A glutamate on one strand of the target, a lipoyl-binding domain-containing protein from Eubacteriales, lay ringed by side chains from an antibody's light chain. That antibody fragment, an Fv, was the starting design for the trials described here. Every structure and outcome reflected a computed prediction of the interface, and none was measured in a laboratory.

The target sequence was: MVKIFKLPKMGSTMKEGTVGKYLVAVGDKVSEGDFLYEVETDKITNQVESDMKGYVRKLLVEEGTLVACQTPVLILSEDENEDIATYL

The starting design was: VH: QVQLVQSGAEVKKPGSSVKVSCKASGGTFSDYAYSWVRQAPGQGLEYLGYIRLDRDRPNYNEKFKGRVTITADKSTSTAYMELSSLRSEDTAVYYCARDDRPGNRGDGAMGVWGQGTMVTVSS VL: DVVMTQSPLSLPVTLGQPASISCRSSQSLVSHLGNIYLNWFQQRPGQSPRRLIYKASNRASGVPDRFSGSGSGTDFTLKISRVEAEDVGVYYCMQSYFTPPTFGQGTKLEIK

In silico complex, binder last:
Amino acid sequence: MVKIFKLPKMGSTMKEGTVGKYLVAVGDKVSEGDFLYEVETDKITNQVESDMKGYVRKLLVEEGTLVACQTPVLILSEDENEDIATYL
Amino acid sequence: QVQLVQSGAEVKKPGSSVKVSCKASGGTFSDYAYSWVRQAPGQGLEYLGYIRLDRDRPNYNEKFKGRVTITADKSTSTAYMELSSLRSEDTAVYYCARDDRPGNRGDGAMGVWGQGTMVTVSS
Amino acid sequence: DVVMTQSPLSLPVTLGQPASISCRSSQSLVSHLGNIYLNWFQQRPGQSPRRLIYKASNRASGVPDRFSGSGSGTDFTLKISRVEAEDVGVYYCMQSYFTPPTFGQGTKLEIK
């Protein structure tokens, strides 16, 4: 199973946010509840939790980049060797 | 119950470095986050950074990046914090603390604490 | 950094009476999954901090039930239902949702 974590919408009027610091690196094994990256807005800085266990496969957005909500940010997969080319 | 035992008190001159150790015993060590926190005399608590023993990759408070080095030795279950270019303002008790849940999760943060290490920086 | 503001900073309490400590965060501590990353610590004189409360309202193992936490969003409260002599010390709130974790300035509890 492959999951793409996207810039979450943190409020009903939020259109965009900055990908802040990544708290994981490619190749890391994560558990459900682990923090993956920060999302920064004008007034709100949140951490994005994983809702599954798996392996960090790719970081899609450079730290400090302002992106729209729902922009892909990070790819996890349950199998560390799973082919993710179709998700790129 | 895991116990964290830190190295003894140190007196240092400005411009030098200090390395404090934190040895974990009595539990599982490798997949937990070990954090460093300091407390200046009569002051509150200030976070320095953390390391997971199984990843050997520290994460630093940006305020201290460039002066603090956090390392670990998995074979001895020991975390280390080194602070360089010491100033009198660095006089504090330095604590190590471990999360009491595996991973990097906010719900386990700093559940177990070492006894603290007094570092005095004086000219 | 997320600023944590405690009140009061000094809290004299009569033995056996309740005590209440407020903590305010400059940012909401509620995650996208609905978890609340607010912790309370106690530091007795000459000792290391000890965690009392995690996730705003959950008592850590071995913490007496006279300690309770409440709140969500940016406003949190630690309550001691009946203060005992052993409760003397400094109480800190800490957020563990944003990097770096940050602490309140502390509330010194004293028996008057």

Residues were numbered sequentially along each chain, not by an antibody convention, and those of the binder are marked heavy or light. At the start, light CDR1 surrounded the glutamate, target Glu49, while light CDR3 lay along the target strand from Thr45 to Gln47. Heavy CDR3 met the target loop from Glu32 to Phe35, and arginines in heavy CDR2 paired with target Asp28.

The first trial introduced light F98Y, replacing a phenylalanine that rested against target Thr45 and Asn46. The mutation left the predicted hold on the target about as it was, and the starting design was retained. The tyrosine lay against target Ile44 and Asn46, which suggested that either aromatic ring could cover this strand and that the hydroxyl added little.

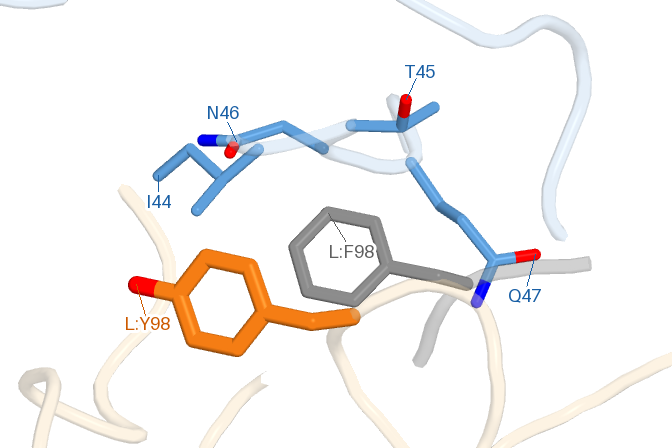
Light F98Y is shown with the old side chain in gray, the new one in orange, and target Ile44 through Gln47 in blue. Here and below, any dashes link polar atoms that lie close in one sampled model; only those that persist from model to model count as bonds in the text.

Light S96N replaced a serine that only grazed target Phe35 and Gln47. This binder was a stronger predicted hit than the starting design, and the mutation was carried forward. The asparagine's backbone formed a hydrogen bond to target Gln47. Because the bond came from the main chain, the side chain probably acted indirectly, by adjusting the shape of the loop.

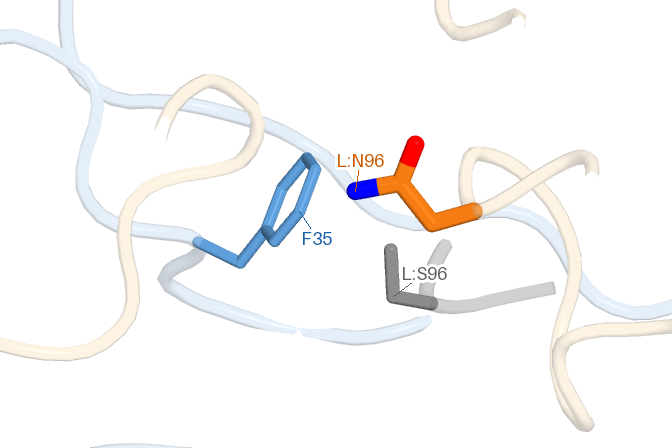
Light S96N is shown beside target Phe35.

Heavy R105V exchanged an arginine that lay against target Asp34. The variant was expected to bind less avidly than the best design so far. Valine scarcely reached target Phe35, and heavy Asn104 traded its backbone pairing with that residue for a different hydrogen bond. Bonds from heavy Asn59 to target Lys21 and from light Tyr97 to target Asn46 also disappeared. A wholly nonpolar side chain may have been poorly suited to this acidic target loop.

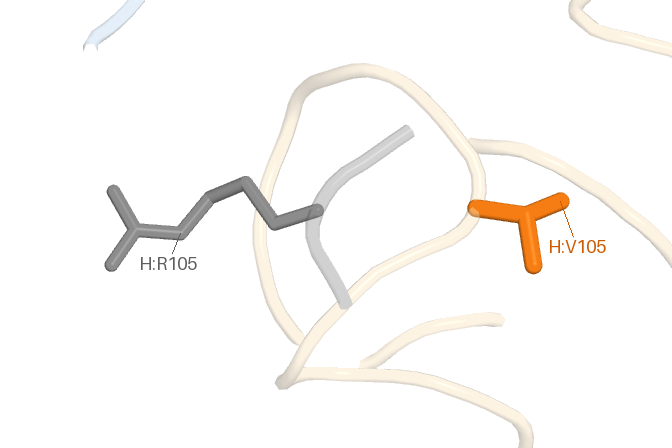
Heavy R105V is shown with the old binder laid onto the new pose.

The next trial combined heavy R55P with light L33Y. The arginine had formed a salt bridge with target Asp28, and the leucine had touched target Glu49 and Asp51. Together the mutations loosened the modelled hold. Proline made no lasting contact, whereas tyrosine kept the leucine's contacts and added a hydrogen bond to target Lys3. The lost salt bridge was a plausible cause, although neither mutation was tested alone.

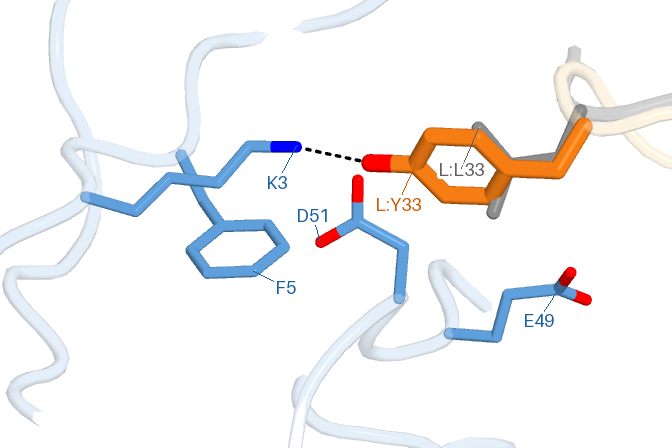
Light L33Y is shown among target Lys3, Phe5, Glu49 and Asp51.

Heavy R105T again replaced the arginine beside target Asp34. The result was a comparable predicted hit, and the best design so far stayed unchanged. Threonine merely brushed target Gly33, Asp34 and Phe35, so the arginine's contact appeared dispensable. Threonine resembles valine in shape, and its hydroxyl may have been what allowed the neighbouring hydrogen bonds to survive.

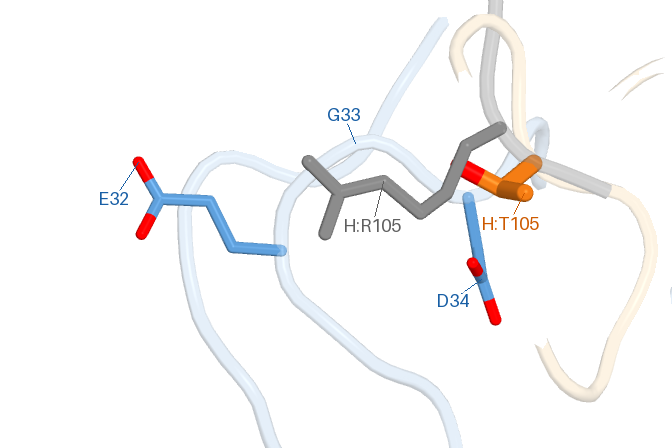
Heavy R105T is shown with target Glu32, Gly33 and Asp34.

Heavy N104K altered a residue whose backbone paired with that of target Phe35. The lysine variant was predicted to bind less avidly than the best design so far. The pairing was lost, as were the contacts of light Tyr97 with target Asn46, and lysine hardly touched target Asp34 despite their opposite charges. Asparagine may have supported a loop conformation that lysine did not.

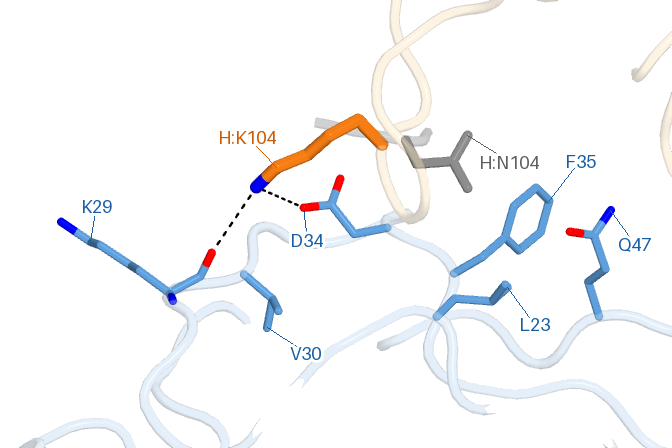
Heavy N104K is shown with nearby target residues, including Asp34 and Phe35.

Heavy R105Q and light N96D were made together, changing the arginine against target Asp34 and the asparagine whose backbone bonded to target Gln47. They left the predicted hold looser. Glutamine settled against target Phe35, but heavy Asn104 lost its backbone pairing there, and the aspartate no longer bonded to target Gln47. A new salt bridge from heavy Arg55 to target Asp34 apparently did not compensate. The lost bonds, or a more negative binder facing an acidic surface, could have been responsible.

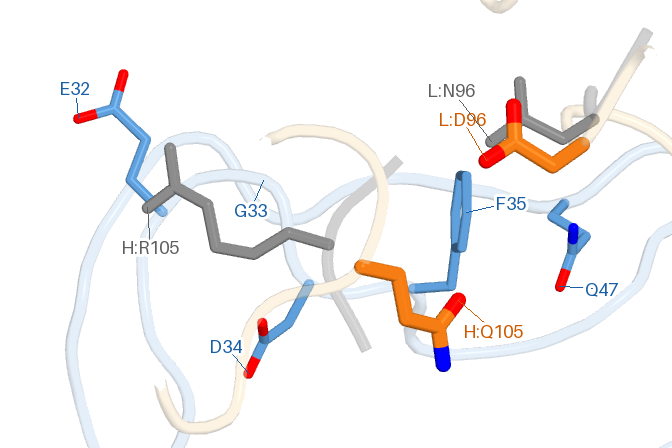
Heavy R105Q and light N96D are shown with target Glu32 through Phe35 and Gln47.

Light L33A/Y97L replaced the leucine against target Glu49 and Asp51 and a tyrosine that both touched and hydrogen-bonded to target Asn46. This binder was a stronger predicted hit and became the best design so far. Alanine still contacted target Glu49, while light Leu97 bonded through its backbone to target Gln47, including a pairing of main chains. Elsewhere, heavy Gly106 paired with the backbone of target Gly33. The smaller side chains may have let the main chains approach more closely, but the gain could not be assigned to either mutation.

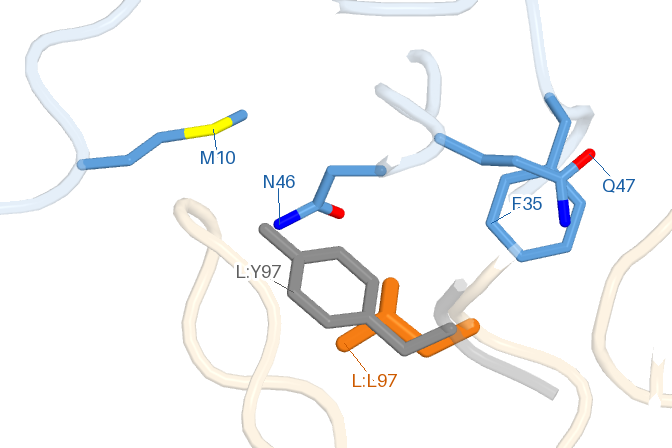
Light Y97L is shown with target Met10, Phe35, Asn46 and Gln47.

Heavy G106V placed a side chain on the glycine now paired with target Gly33. The variant was expected to bind less avidly than the best design so far. Valine leaned on target Phe35, but the glycine's pairing vanished, along with backbone bonds from heavy Asn104 to target Phe35 and from light Asn96 to target Gln47. Glycine permits turns and close approaches that other residues resist, and the loop probably depended on that freedom.

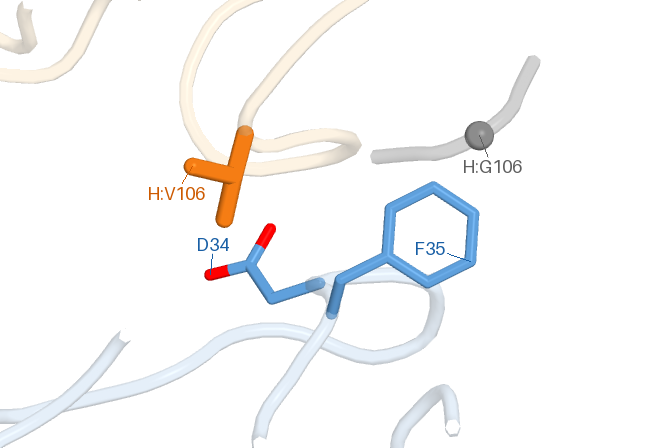
Heavy G106V is shown near target Asp34 and Phe35, with the old binder laid onto the new pose.

Light N96F/L97N changed adjacent residues whose backbones bonded to target Gln47. The mutations left the computed hold far looser. Phenylalanine preserved its backbone bond, but the new asparagine only skimmed target Asn46 and Gln47, and heavy CDR3 lost its pairings with target Gly33 and Phe35. A disturbance in light CDR3 seemed to have spread across the interface, though the share of each mutation was unresolved.

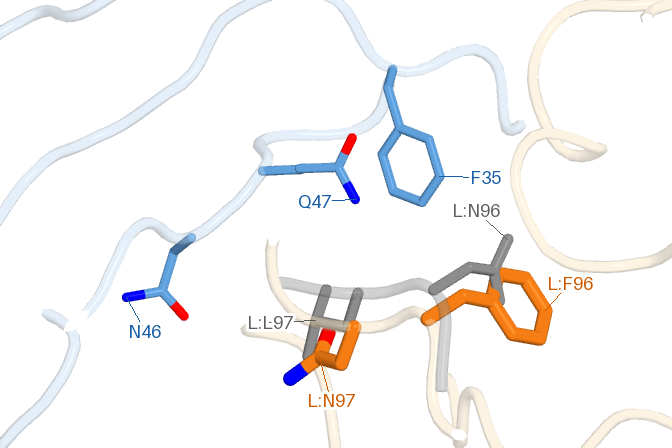
Light N96F/L97N is shown with target Phe35, Asn46 and Gln47.

Heavy G106F returned to the glycine paired with target Gly33. This binder was a far weaker predicted hit than the best design so far. The ring made only glancing contact with target Phe35, and the backbone pairings with target Gly33 and Phe35 were lost. As with valine, the likely explanation was that a bulky side chain kept the loop from lying close to the target.

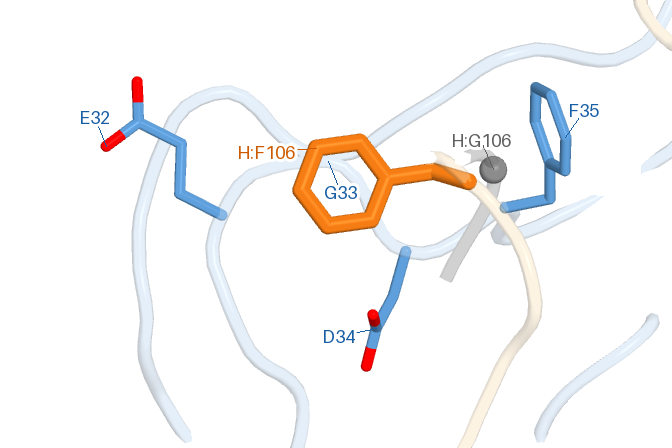
Heavy G106F is shown beside target Glu32 through Phe35.

Heavy R55N was combined with light T99Q. The arginine had bridged to target Asp28, while the threonine had bonded to target Glu38 and lain against target Thr45, pairing with its backbone. The variant was predicted to bind far less avidly. Asparagine made only marginal contact with target Leu23 and Asp28. Glutamine kept the target Thr45 contacts and gained a bond to target Gln47, but gave up target Glu38. Releasing both acidic residues may have accounted for the size of the drop.

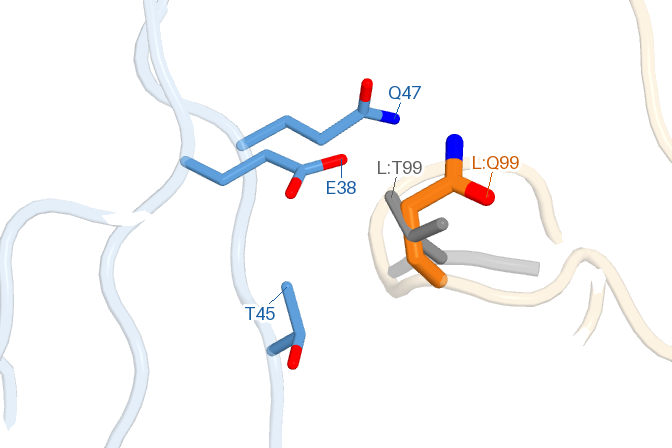
Light T99Q is shown with target Glu38, Thr45 and Gln47.

Light S31N replaced a serine that hydrogen-bonded to target Glu49. It left the predicted hold far looser than that of the best design so far. The complex could not be modelled reliably, so no new contacts could be read from it. The crowded surroundings of the glutamate may have accommodated a small hydroxyl but nothing longer.

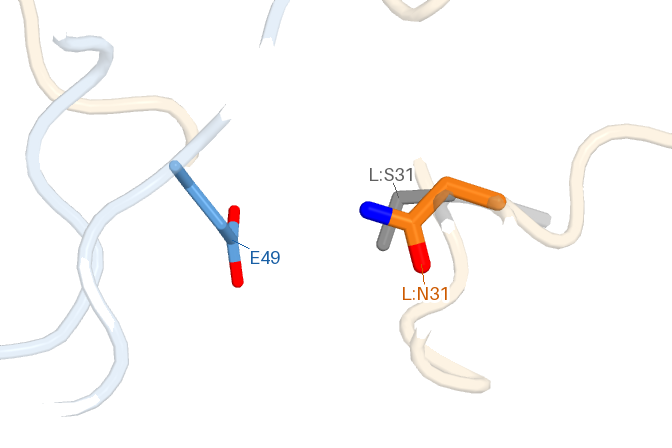
Light S31N is shown with target Glu49.

Heavy R55T and light H32P replaced the arginine bridging to target Asp28 and a histidine resting on target Pro8. The binder was a weaker predicted hit. The new proline still met target Pro8, but threonine found no stable partner, and added light-chain packing along target Ile44 to Asn46 did not make up the difference. The salt bridge was again implicated, although the proline might also have strained its loop.

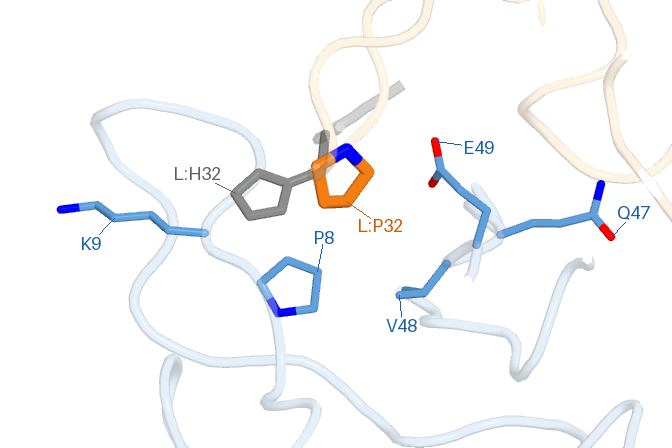
Light H32P is shown with target Pro8, Lys9 and Gln47 through Glu49.

Light S31R revisited the serine bonded to target Glu49. The variant was expected to bind far less avidly than the best design so far. Instead of pairing with the glutamate, arginine reached to target Asn46 and the backbone of target Gln47. Light His32 left target Pro8, light Ala33 left target Glu49, and heavy Gly106 lost its backbone pairing. Taken with the asparagine result, this suggested that fit mattered more here than complementary charge.

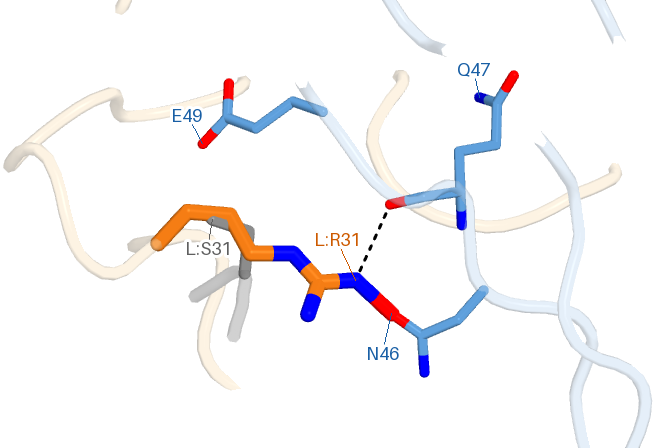
Light S31R is shown with target Asn46, Gln47 and Glu49.

Heavy L53A/D99N changed residues in CDR2 and CDR3 that had no persistent contact with the target. The mutations tightened the predicted hold, and both were carried forward. Neither new residue engaged the target, but the backbone of heavy Arg105 gained a hydrogen bond to target Asp34. Direct contacts did not explain the improvement, which may have come from loop shape or from the removal of a negative charge.

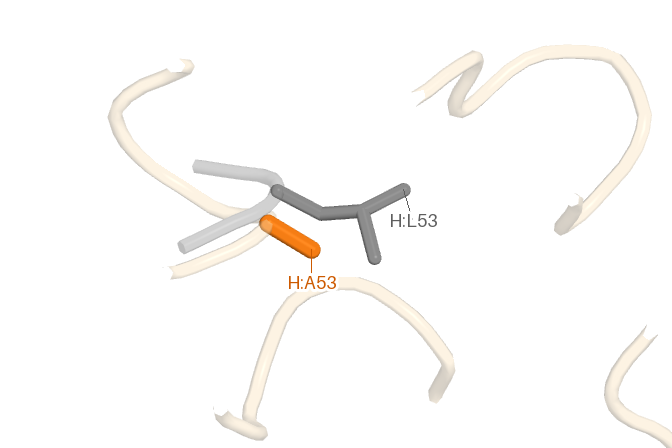
Heavy L53A is shown with no target residue close enough to be drawn.

Heavy R105S was paired with light H32P. The arginine had lain against target Asp34 and bonded to it through its backbone, and the histidine had rested on target Pro8. This binder was a weaker predicted hit than the best design so far. Serine only brushed target Gly33 and Asp34, while proline touched target Pro8 and Met10. Either mutation could have been at fault, since threonine had earlier been tolerated in place of this arginine and the proline was never tested alone.

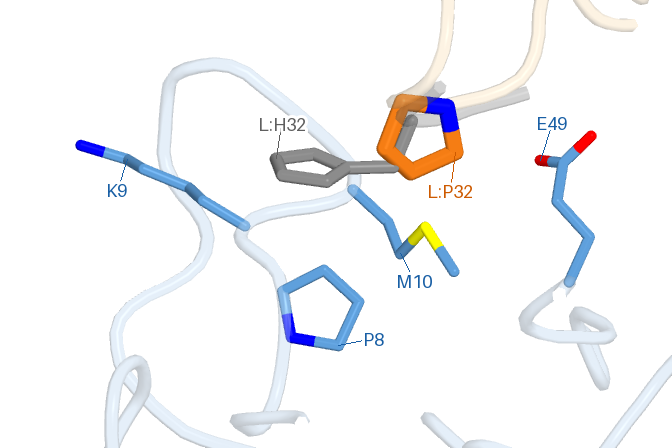
Light H32P is shown with target Pro8, Lys9, Met10 and Glu49.

The best design overall carried light L33A/S96N/Y97L and heavy L53A/D99N. It was predicted to bind far better than the starting design, and its interface was modelled with confidence.

Its sequence was: VH: QVQLVQSGAEVKKPGSSVKVSCKASGGTFSDYAYSWVRQAPGQGLEYLGYIRADRDRPNYNEKFKGRVTITADKSTSTAYMELSSLRSEDTAVYYCARNDRPGNRGDGAMGVWGQGTMVTVSS VL: DVVMTQSPLSLPVTLGQPASISCRSSQSLVSHAGNIYLNWFQQRPGQSPRRLIYKASNRASGVPDRFSGSGSGTDFTLKISRVEAEDVGVYYCMQNLFTPPTFGQGTKLEIK

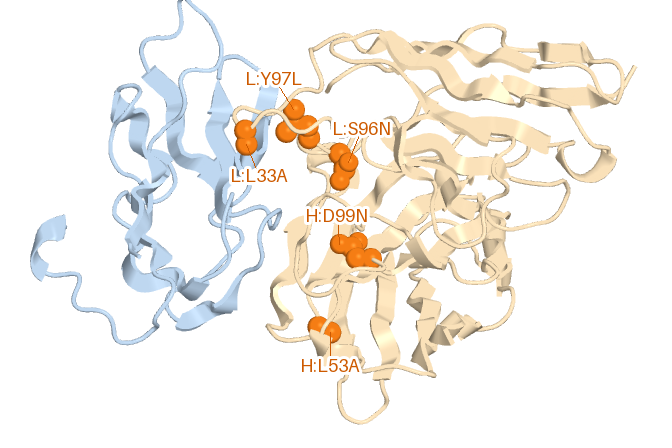
The whole final complex is shown with the target in pale blue, the binder in pale orange, and the side chains that differ from the start as orange spheres.

The predictions favored a binder whose main chain lay close against this target. In heavy CDR3, Asn104 and Gly106 paired with the backbones of target Phe35 and Gly33, and every variant seen to lose either pairing fared worse. Between them, heavy position 105 accepted arginine or threonine better than valine. In light CDR3, Asn96 and Leu97 presented their backbones to target Gln47, position 98 took either phenylalanine or tyrosine, and Thr99 linked target Glu38 and Thr45.

Among side-chain contacts, the predictions favored a small hydroxyl at light position 31, joining light Asn35 and Tyr37 in hydrogen bonds around target Glu49. They also appeared to favor a long, positive arginine at heavy position 55 for target Asp28, although it was only ever replaced alongside another mutation. Light Ala33 and Leu97, and heavy Ala53 and Asn99, were likewise supported only as pairs. The changes to avoid were larger residues at light position 31 or heavy position 106, lysine at heavy position 104, and new side-chain packing gained at the cost of backbone hydrogen bonds.